# Shaping a minibinder for a Bacteroidales OmpH family protein

The binder covers a mostly helical surface of its target, an OmpH family outer membrane protein from Bacteroidales. Hydrophobic side chains and tyrosines lie there among many polar and charged groups. Nothing here was measured: the structures and binding outcomes are all computed predictions.

Target sequence: MTRKIALILTIAFLPFFAKAQEVKMGYINSNEVMMLMPEVSDVEKQIAELNEKNQKYLEQMANEIQTKATKYEQERETLTESIRKATEDELNSMYSRYQTTQQTMAQDAQAQQMKLIEPLREKLLAAIDAVAKKNNLYFVFDLASGGVVYKSDKAVDVTSMVKKELGILQ

Starting binder, 78 residues: SRIKKLKKKLKAFKKLVERYEDDDDDDLGKIFKMMAEILKDLLEFQRQNDNPYANLRQIINQYFFGGDDDDKKKKKKQ

This is the structural model for those sequences.
Amino acid sequence: MTRKIALILTIAFLPFFAKAQEVKMGYINSNEVMMLMPEVSDVEKQIAELNEKNQKYLEQMANEIQTKATKYEQERETLTESIRKATEDELNSMYSRYQTTQQTMAQDAQAQQMKLIEPLREKLLAAIDAVAKKNNLYFVFDLASGGVVYKSDKAVDVTSMVKKELGILQ
Amino acid sequence: SRIKKLKKKLKAFKKLVERYEDDDDDDLGKIFKMMAEILKDLLEFQRQNDNPYANLRQIINQYFFGGDDDDKKKKKKQ
């Protein structure tokens, strides 16, 4: 009697241990957390200032091109062939410089944005790592990546926990 | 704001470039002037948006470097 009861209890425990080995998955809305980090305000200001300076410089270049192109269109028929050619060459050079400058500014703006965001991203990843370890999560998926098409109620939403880890009061 | 006026101006520029490619050299002054007007219009439109470089790149790529291939012409190198 007692041996059969002990064996039954042992067999009944085996499914419990198998369930205890489940892989826990978490998910986060990283965009929600990043928008609340206090450092993001300074990053946005620096990016906005760079974009404004670039915009003003491109506007100055476009105004110079417009002035010269408008004058050329109005006066072209009264100019000699050699002056027409020289003016057209200058206008082509001005347009080429505008396009190169715009492309360089766009590349520099992207690089500067990445450089300014990297410390915030590193801080966020460290907070996610800490929360995942505290909750025994094997993976944390980012909803902002766009690759999560389904999550069950058993998946752990770590967004609020990561906010608390970062000291964000909400 | 609407970009309908800019699209109309870009269509007119496309026709002008097509005439130039058909050996009508008298249009070069008009081409340079219209290019400058388009650049200024793009910059003004871009000021009204949150990401000016993304919008400018998209419009330029559509009309000068991509989009419909029938718009790619022997535009003089800039």

Each mutant is built from the best design so far and compared with it. Edited residues always belong to the binder.

## 1. Ala36 to Ser and Arg47 to Val

In the binder's second helix, Ala36 rests against target Ile65 and Gln66, and its backbone hydrogen-bonds to target Tyr95. Arg47 forms a salt bridge with target Glu59. What's the binding verdict on these edits?

Result: Unfavorable, with weaker binding predicted. The mutant cannot be placed reliably and is dropped. Either a hydroxyl in a snug site or the loss of a charge pair could be responsible.

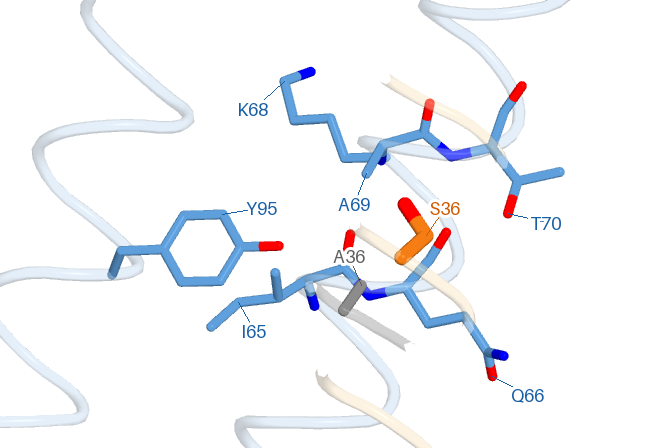
Ala36 to Ser near target Ile65, Gln66 and Tyr95, with the old side chain gray, the new one orange and target residues blue. These views use one predicted model apiece and draw its polar contacts as dashes; some don't hold up in repeat predictions, and the text doesn't count them.

## 2. Gly29 to Leu

Gly29, early in the second helix, grazes target Tyr72, Glu73 and Arg76. Would you expect leucine here to loosen the binder's hold?

Result: Yes, the predicted hold loosens greatly. No dependable binding position emerges, and the edit is discarded. Leucine is probably too bulky for the gap.

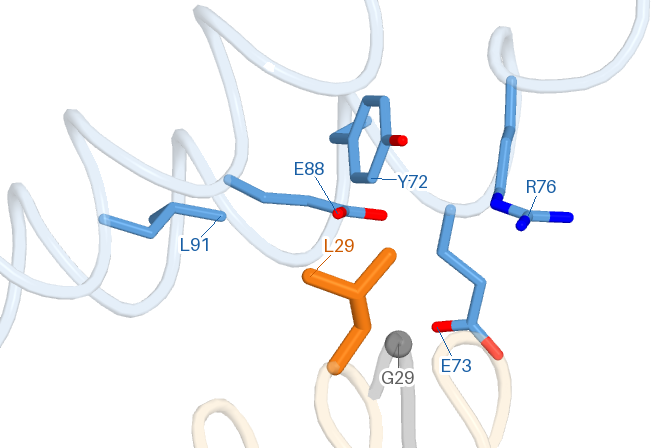
Gly29 to Leu beside target Tyr72, Glu73 and Arg76.

## 3. Gly29 to Ser and Lys33 to Val

Gly29 has only those light contacts, while Lys33, one turn along, forms a salt bridge with target Glu73. Say we engineered in both edits. Gain, loss, or no real change?

Result: A large predicted gain, making this the best design so far. Ser29 nestles against target Tyr72 and Glu73, and Val33 against target Ala69 and Glu73. Binder Asp27 also gains a salt bridge to target Arg76. Compact side chains may let the helices fit closely, though neither edit can be credited alone.

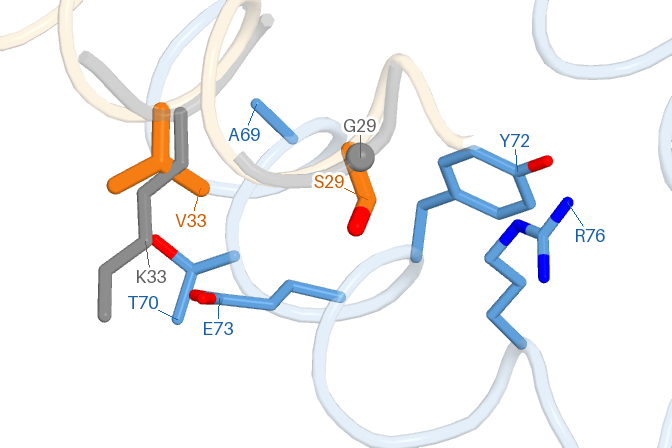
Gly29 to Ser and Lys33 to Val with target Ala69, Tyr72, Glu73 and Arg76.

## 4. Phe32 to Pro

Phe32, in the second helix, lies against target Glu88, Leu91, Asn92 and Tyr95, with a backbone hydrogen bond to that tyrosine. What is the expected outcome of proline here?

Result: Probably much diminished binding. The modelled complex becomes uncertain, so Phe32 stays. Proline removes a broad aromatic surface and likely distorts the helix too.

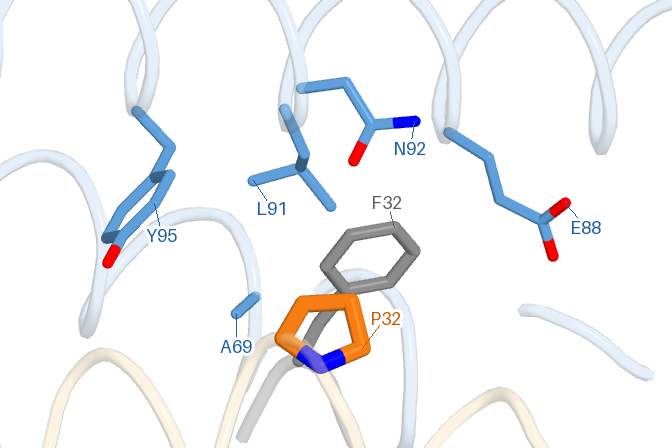
Phe32 to Pro among target Glu88, Leu91, Asn92 and Tyr95.

## 5. Lys40 to Leu and Lys72 to Ala

Lys40, midway along the second helix, hydrogen-bonds to target Asn63 and Gln66. Lys72, in the fourth helix, has no lasting partner on the target. If you tried both edits, what would you anticipate?

Result: Essentially no change in predicted binding, and neither is kept. Leu40 leans on target Ala62 and Gln66, while Ala72 stays out of the interface. This packing, plus a new salt bridge from binder Asp26 to target Arg76, may offset the lost hydrogen bonds.

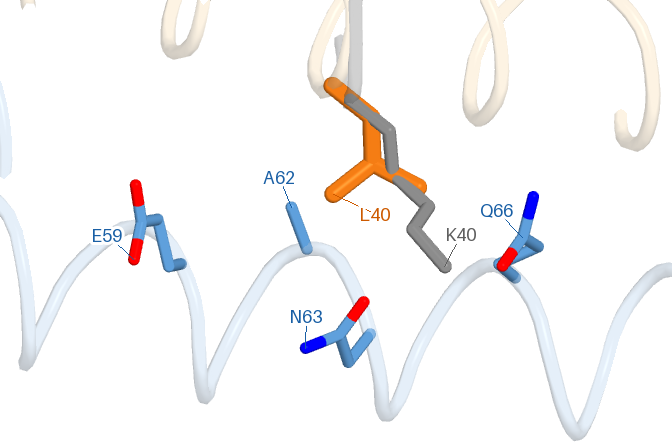
Lys40 to Leu near target Ala62, Asn63 and Gln66.

## 6. Leu39 to Ile

Leu39, in the second helix, sits against target Tyr95 and Tyr98. What does isoleucine do to affinity?

Result: Nothing meaningful; predicted affinity holds steady, and Leu39 stays. Ile39 meets the same tyrosines, suggesting that either hydrophobic shape suits their rings.

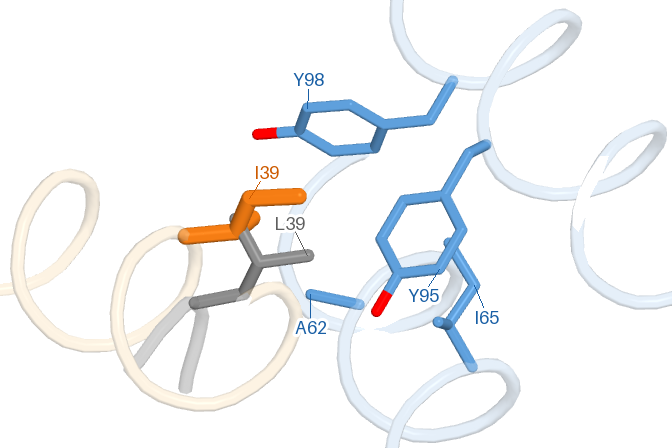
Leu39 to Ile beside target Tyr95 and Tyr98.

## 7. Leu43 to Gln

One turn further on, Leu43 contacts target Leu58, Glu59 and Tyr98, and its backbone hydrogen-bonds to target Gln55. What's the verdict on glutamine?

Result: Strongly unfavorable, with much weaker binding predicted. The mutant finds no convincing position and is set aside. A polar amide is probably a poor substitute against the target's leucine and tyrosine.

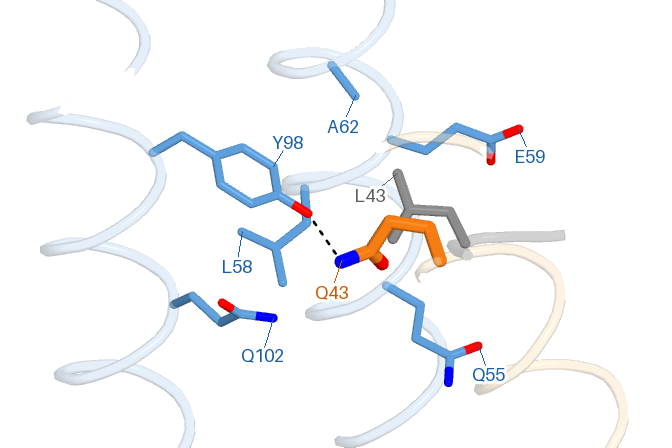
Leu43 to Gln among target Gln55, Leu58, Glu59 and Tyr98.

## 8. Ala36 to Arg and Arg57 to Glu

Ala36 still adjoins target Ile65, Gln66 and Tyr95. Arg57, in the third helix, makes no consistent target contact. Would you expect these edits to loosen the hold?

Result: Yes, the computed hold loosens sharply, and both are rejected. No trustworthy arrangement emerges. Arginine may overcrowd the alanine's site, although the charge reversal at binder position 57 could also matter.

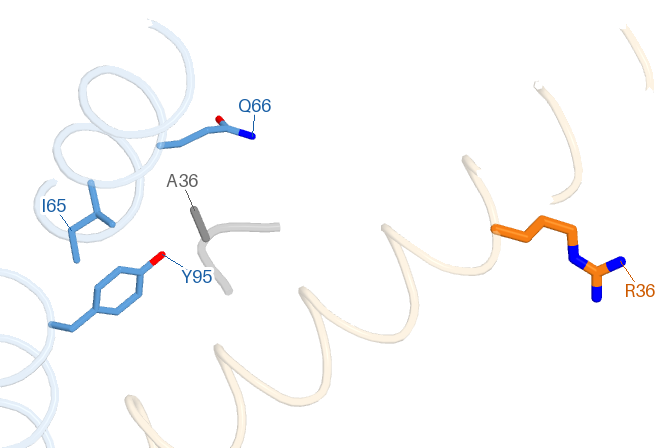
Ala36 to Arg with target Ile65, Gln66 and Tyr95.

## 9. Asp27 to Tyr

Asp27, at the start of the second helix, forms a salt bridge with target Arg76. Say we put tyrosine there. Gain, loss, or no real change?

Result: A predicted loss, so Asp27 remains. Tyr27 finds no regular partner on the target, which suggests that a useful charge pair is given up with nothing in return.

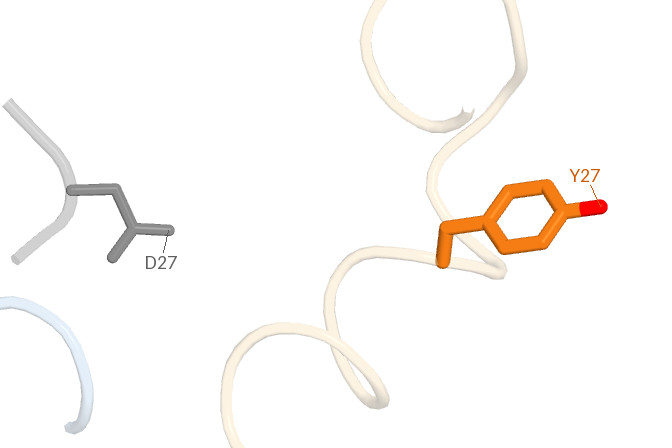
Asp27 to Tyr, with no target residue near enough to draw.

## 10. Ala36 to Asn and Asn61 to Ser

Ala36 occupies its site by target Ile65, Gln66 and Tyr95, while Asn61, in the third helix, holds no persistent target contact. What is the expected outcome of this pair?

Result: Probably much diminished binding. The binder's placement is again unreliable, and both edits are dropped. Ser, Arg and Asn are all larger and more polar than alanine, so this site seems to prefer something small and nonpolar. Each came with a second edit, however.

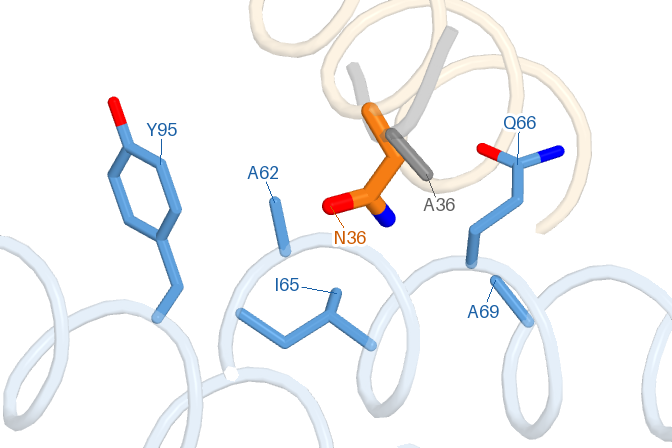
Ala36 to Asn near target Ile65, Gln66 and Tyr95.

## 11. Gln46 to Lys and Tyr53 to Arg

Gln46, late in the second helix, brushes target Gln55. Tyr53, in the third helix, has no stable target contact. If you tried these edits, what would you anticipate?

Result: A predicted improvement, giving a new best design so far. Lys46 still only skims target Gln55. Arg53 forms a salt bridge with target Glu44, lies along target Met35 and hydrogen-bonds to its backbone. Binder Pro52, Arg57 and Ile60 gain contacts too. Arginine's reach and charge offer a plausible explanation, but it is not tested alone.

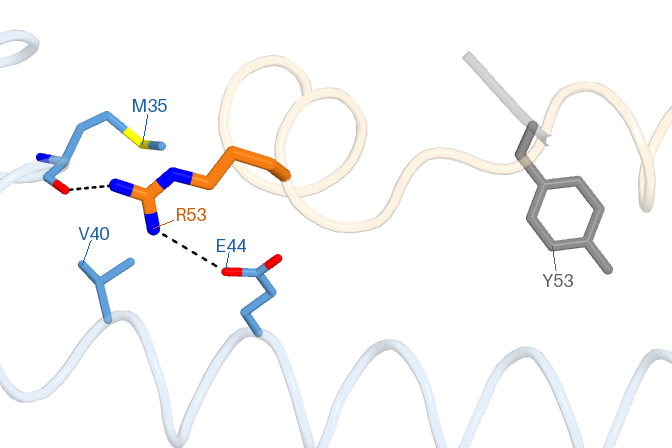
Tyr53 to Arg with target Met35, Val40 and Glu44.

## 12. Leu39 to Lys and Ile59 to Gly

Leu39 rests on target Tyr95 and Tyr98. Ile59, in the third helix, fits against target Ile47, Gln113 and Ile117. What do these edits do to affinity?

Result: They lower predicted affinity and are not kept. Lys39 trades the tyrosines for a hydrogen bond to target Gln66, and Gly59 only grazes target Gln113. The binder moves, bringing its Asp27 near the like-charged target Glu88. Lost hydrophobic packing at either or both sites is the likely cost.

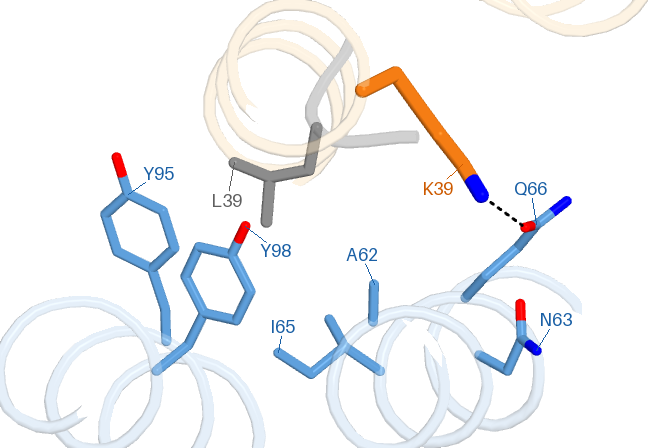
Leu39 to Lys near target Gln66, Tyr95 and Tyr98.

## 13. Asp26 to Thr and Leu28 to Ile

Asp26, in the loop before the second helix, now has a salt bridge and a backbone hydrogen bond to target Arg76. Leu28, in that helix, touches target Glu88. What's the verdict on this pair?

Result: Indifferent, with no real change predicted, so neither is adopted. Ile28 retains the contact, while Thr26 lets go of the target. That salt bridge appears dispensable.

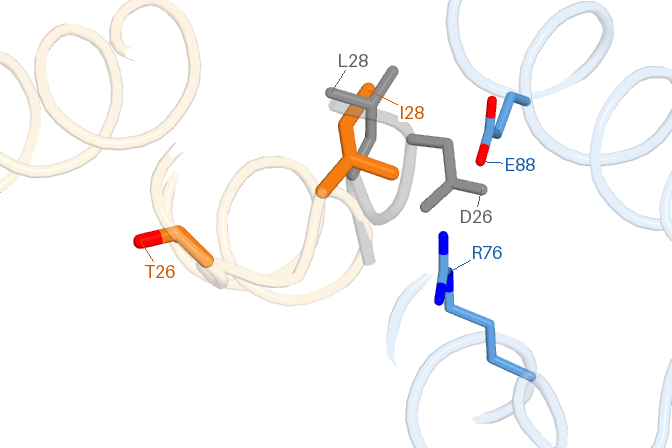
Asp26 to Thr and Leu28 to Ile with target Arg76 and Glu88.

## 14. Asp26 to Tyr

Asp26 is still paired with target Arg76. Would you expect tyrosine here to loosen the hold?

Result: No, the modelled hold is about the same, and Asp26 stays. Tyr26 makes no lasting target contact, and binder Tyr63 loses a hydrogen bond to target Glu118. Neighboring acidic binder residues may make Asp26 redundant.

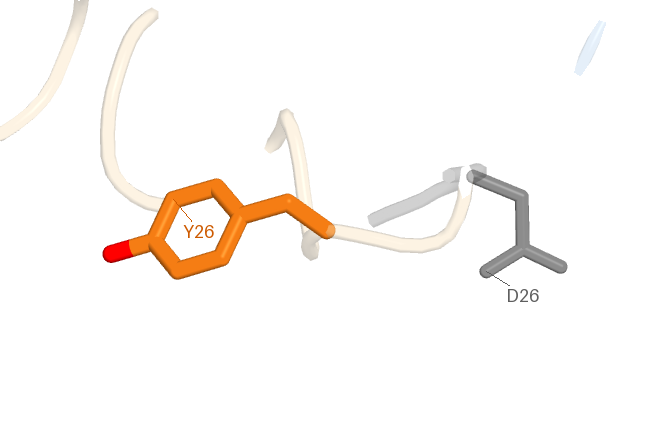
Asp26 to Tyr, with no target residue within drawing range.

## 15. Ile59 to Phe and Tyr63 to Gln

In the third helix, Ile59 contacts target Ile47, Gln113 and Ile117. Tyr63 lies on target Met114 and Ile117 and hydrogen-bonds to target Glu118. Say we made both edits. Gain, loss, or no real change?

Result: No real change is predicted, and neither carries forward. Phe59 swaps target Ile47 for Met114, which Gln63 scarcely reaches. The new ring may make up for the one removed.

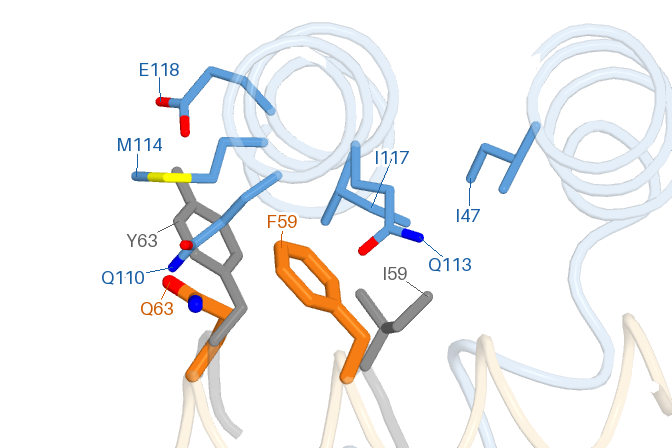
Ile59 to Phe and Tyr63 to Gln among target Ile47, Gln113, Met114, Ile117 and Glu118.

## 16. Lys40 to Leu

Lys40 still hydrogen-bonds to target Asn63 and Gln66. What is the expected outcome of leucine alone, in a binder that now carries Lys46 and Arg53?

Result: Probably improved binding, and the edit is kept. Leu40 itself has no sustained target contact. Instead the binder repositions: its first helix brings Arg2 to target Glu59, and Lys9 and Phe13 to target Gln66, while binder Ser29 leaves target Tyr72 and Glu73. Local contacts do not explain the gain. Since this edit made no real difference in mutant 5, its effect seems to depend on the rest of the sequence.

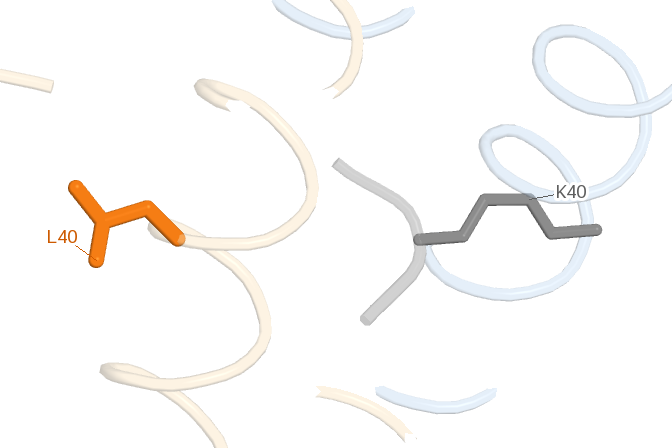
Lys40 to Leu, with no target residue close enough to show.

## The resulting design

Mutant 16 is the best overall, with far stronger predicted binding than the start and a confidently modelled interface. It carries Gly29 to Ser, Lys33 to Val, Lys40 to Leu, Gln46 to Lys and Tyr53 to Arg.

Final sequence: SRIKKLKKKLKAFKKLVERYEDDDDDDLSKIFVMMAEILLDLLEFKRQNDNPRANLRQIINQYFFGGDDDDKKKKKKQ

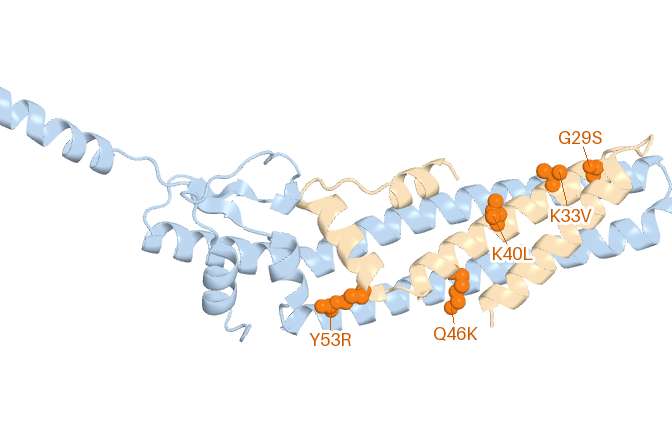
The whole final complex, with the target pale blue, the binder pale orange and side chains that differ from the start as orange spheres.

## What this target wants

The predictions favor a helix with a hydrophobic face along target Leu58, Ile65, Tyr72, Leu91, Tyr95 and Tyr98. Before the last repositioning, the favored binder residues on that face are Phe32, Leu or Ile at 39, Leu43 and probably small residues at 29, 33 and 36. In the final model, binder Leu28, Ile31, Met34, Met35, Ile38, Leu42 and Phe45 cover this strip, and Phe32 moves to target Glu73. The earlier preferences are untested in that arrangement.

On the third helix, the predictions favor Arg53 facing target Glu44 and a sizable hydrophobic residue at binder position 59 against target Ile117. Complementary charges complete the final interface: binder Arg2 with target Glu52 and Glu59, binder Arg19 with target Glu73, and binder Asp25 with target Arg76. Such pairs vary in value, since binder Asp27 appears to matter when paired with target Arg76, whereas Asp26 is replaceable.

The predictions argue against bulk where the helices come close, proline within the contact helix, and polar residues or glycine in place of hydrophobic contacts.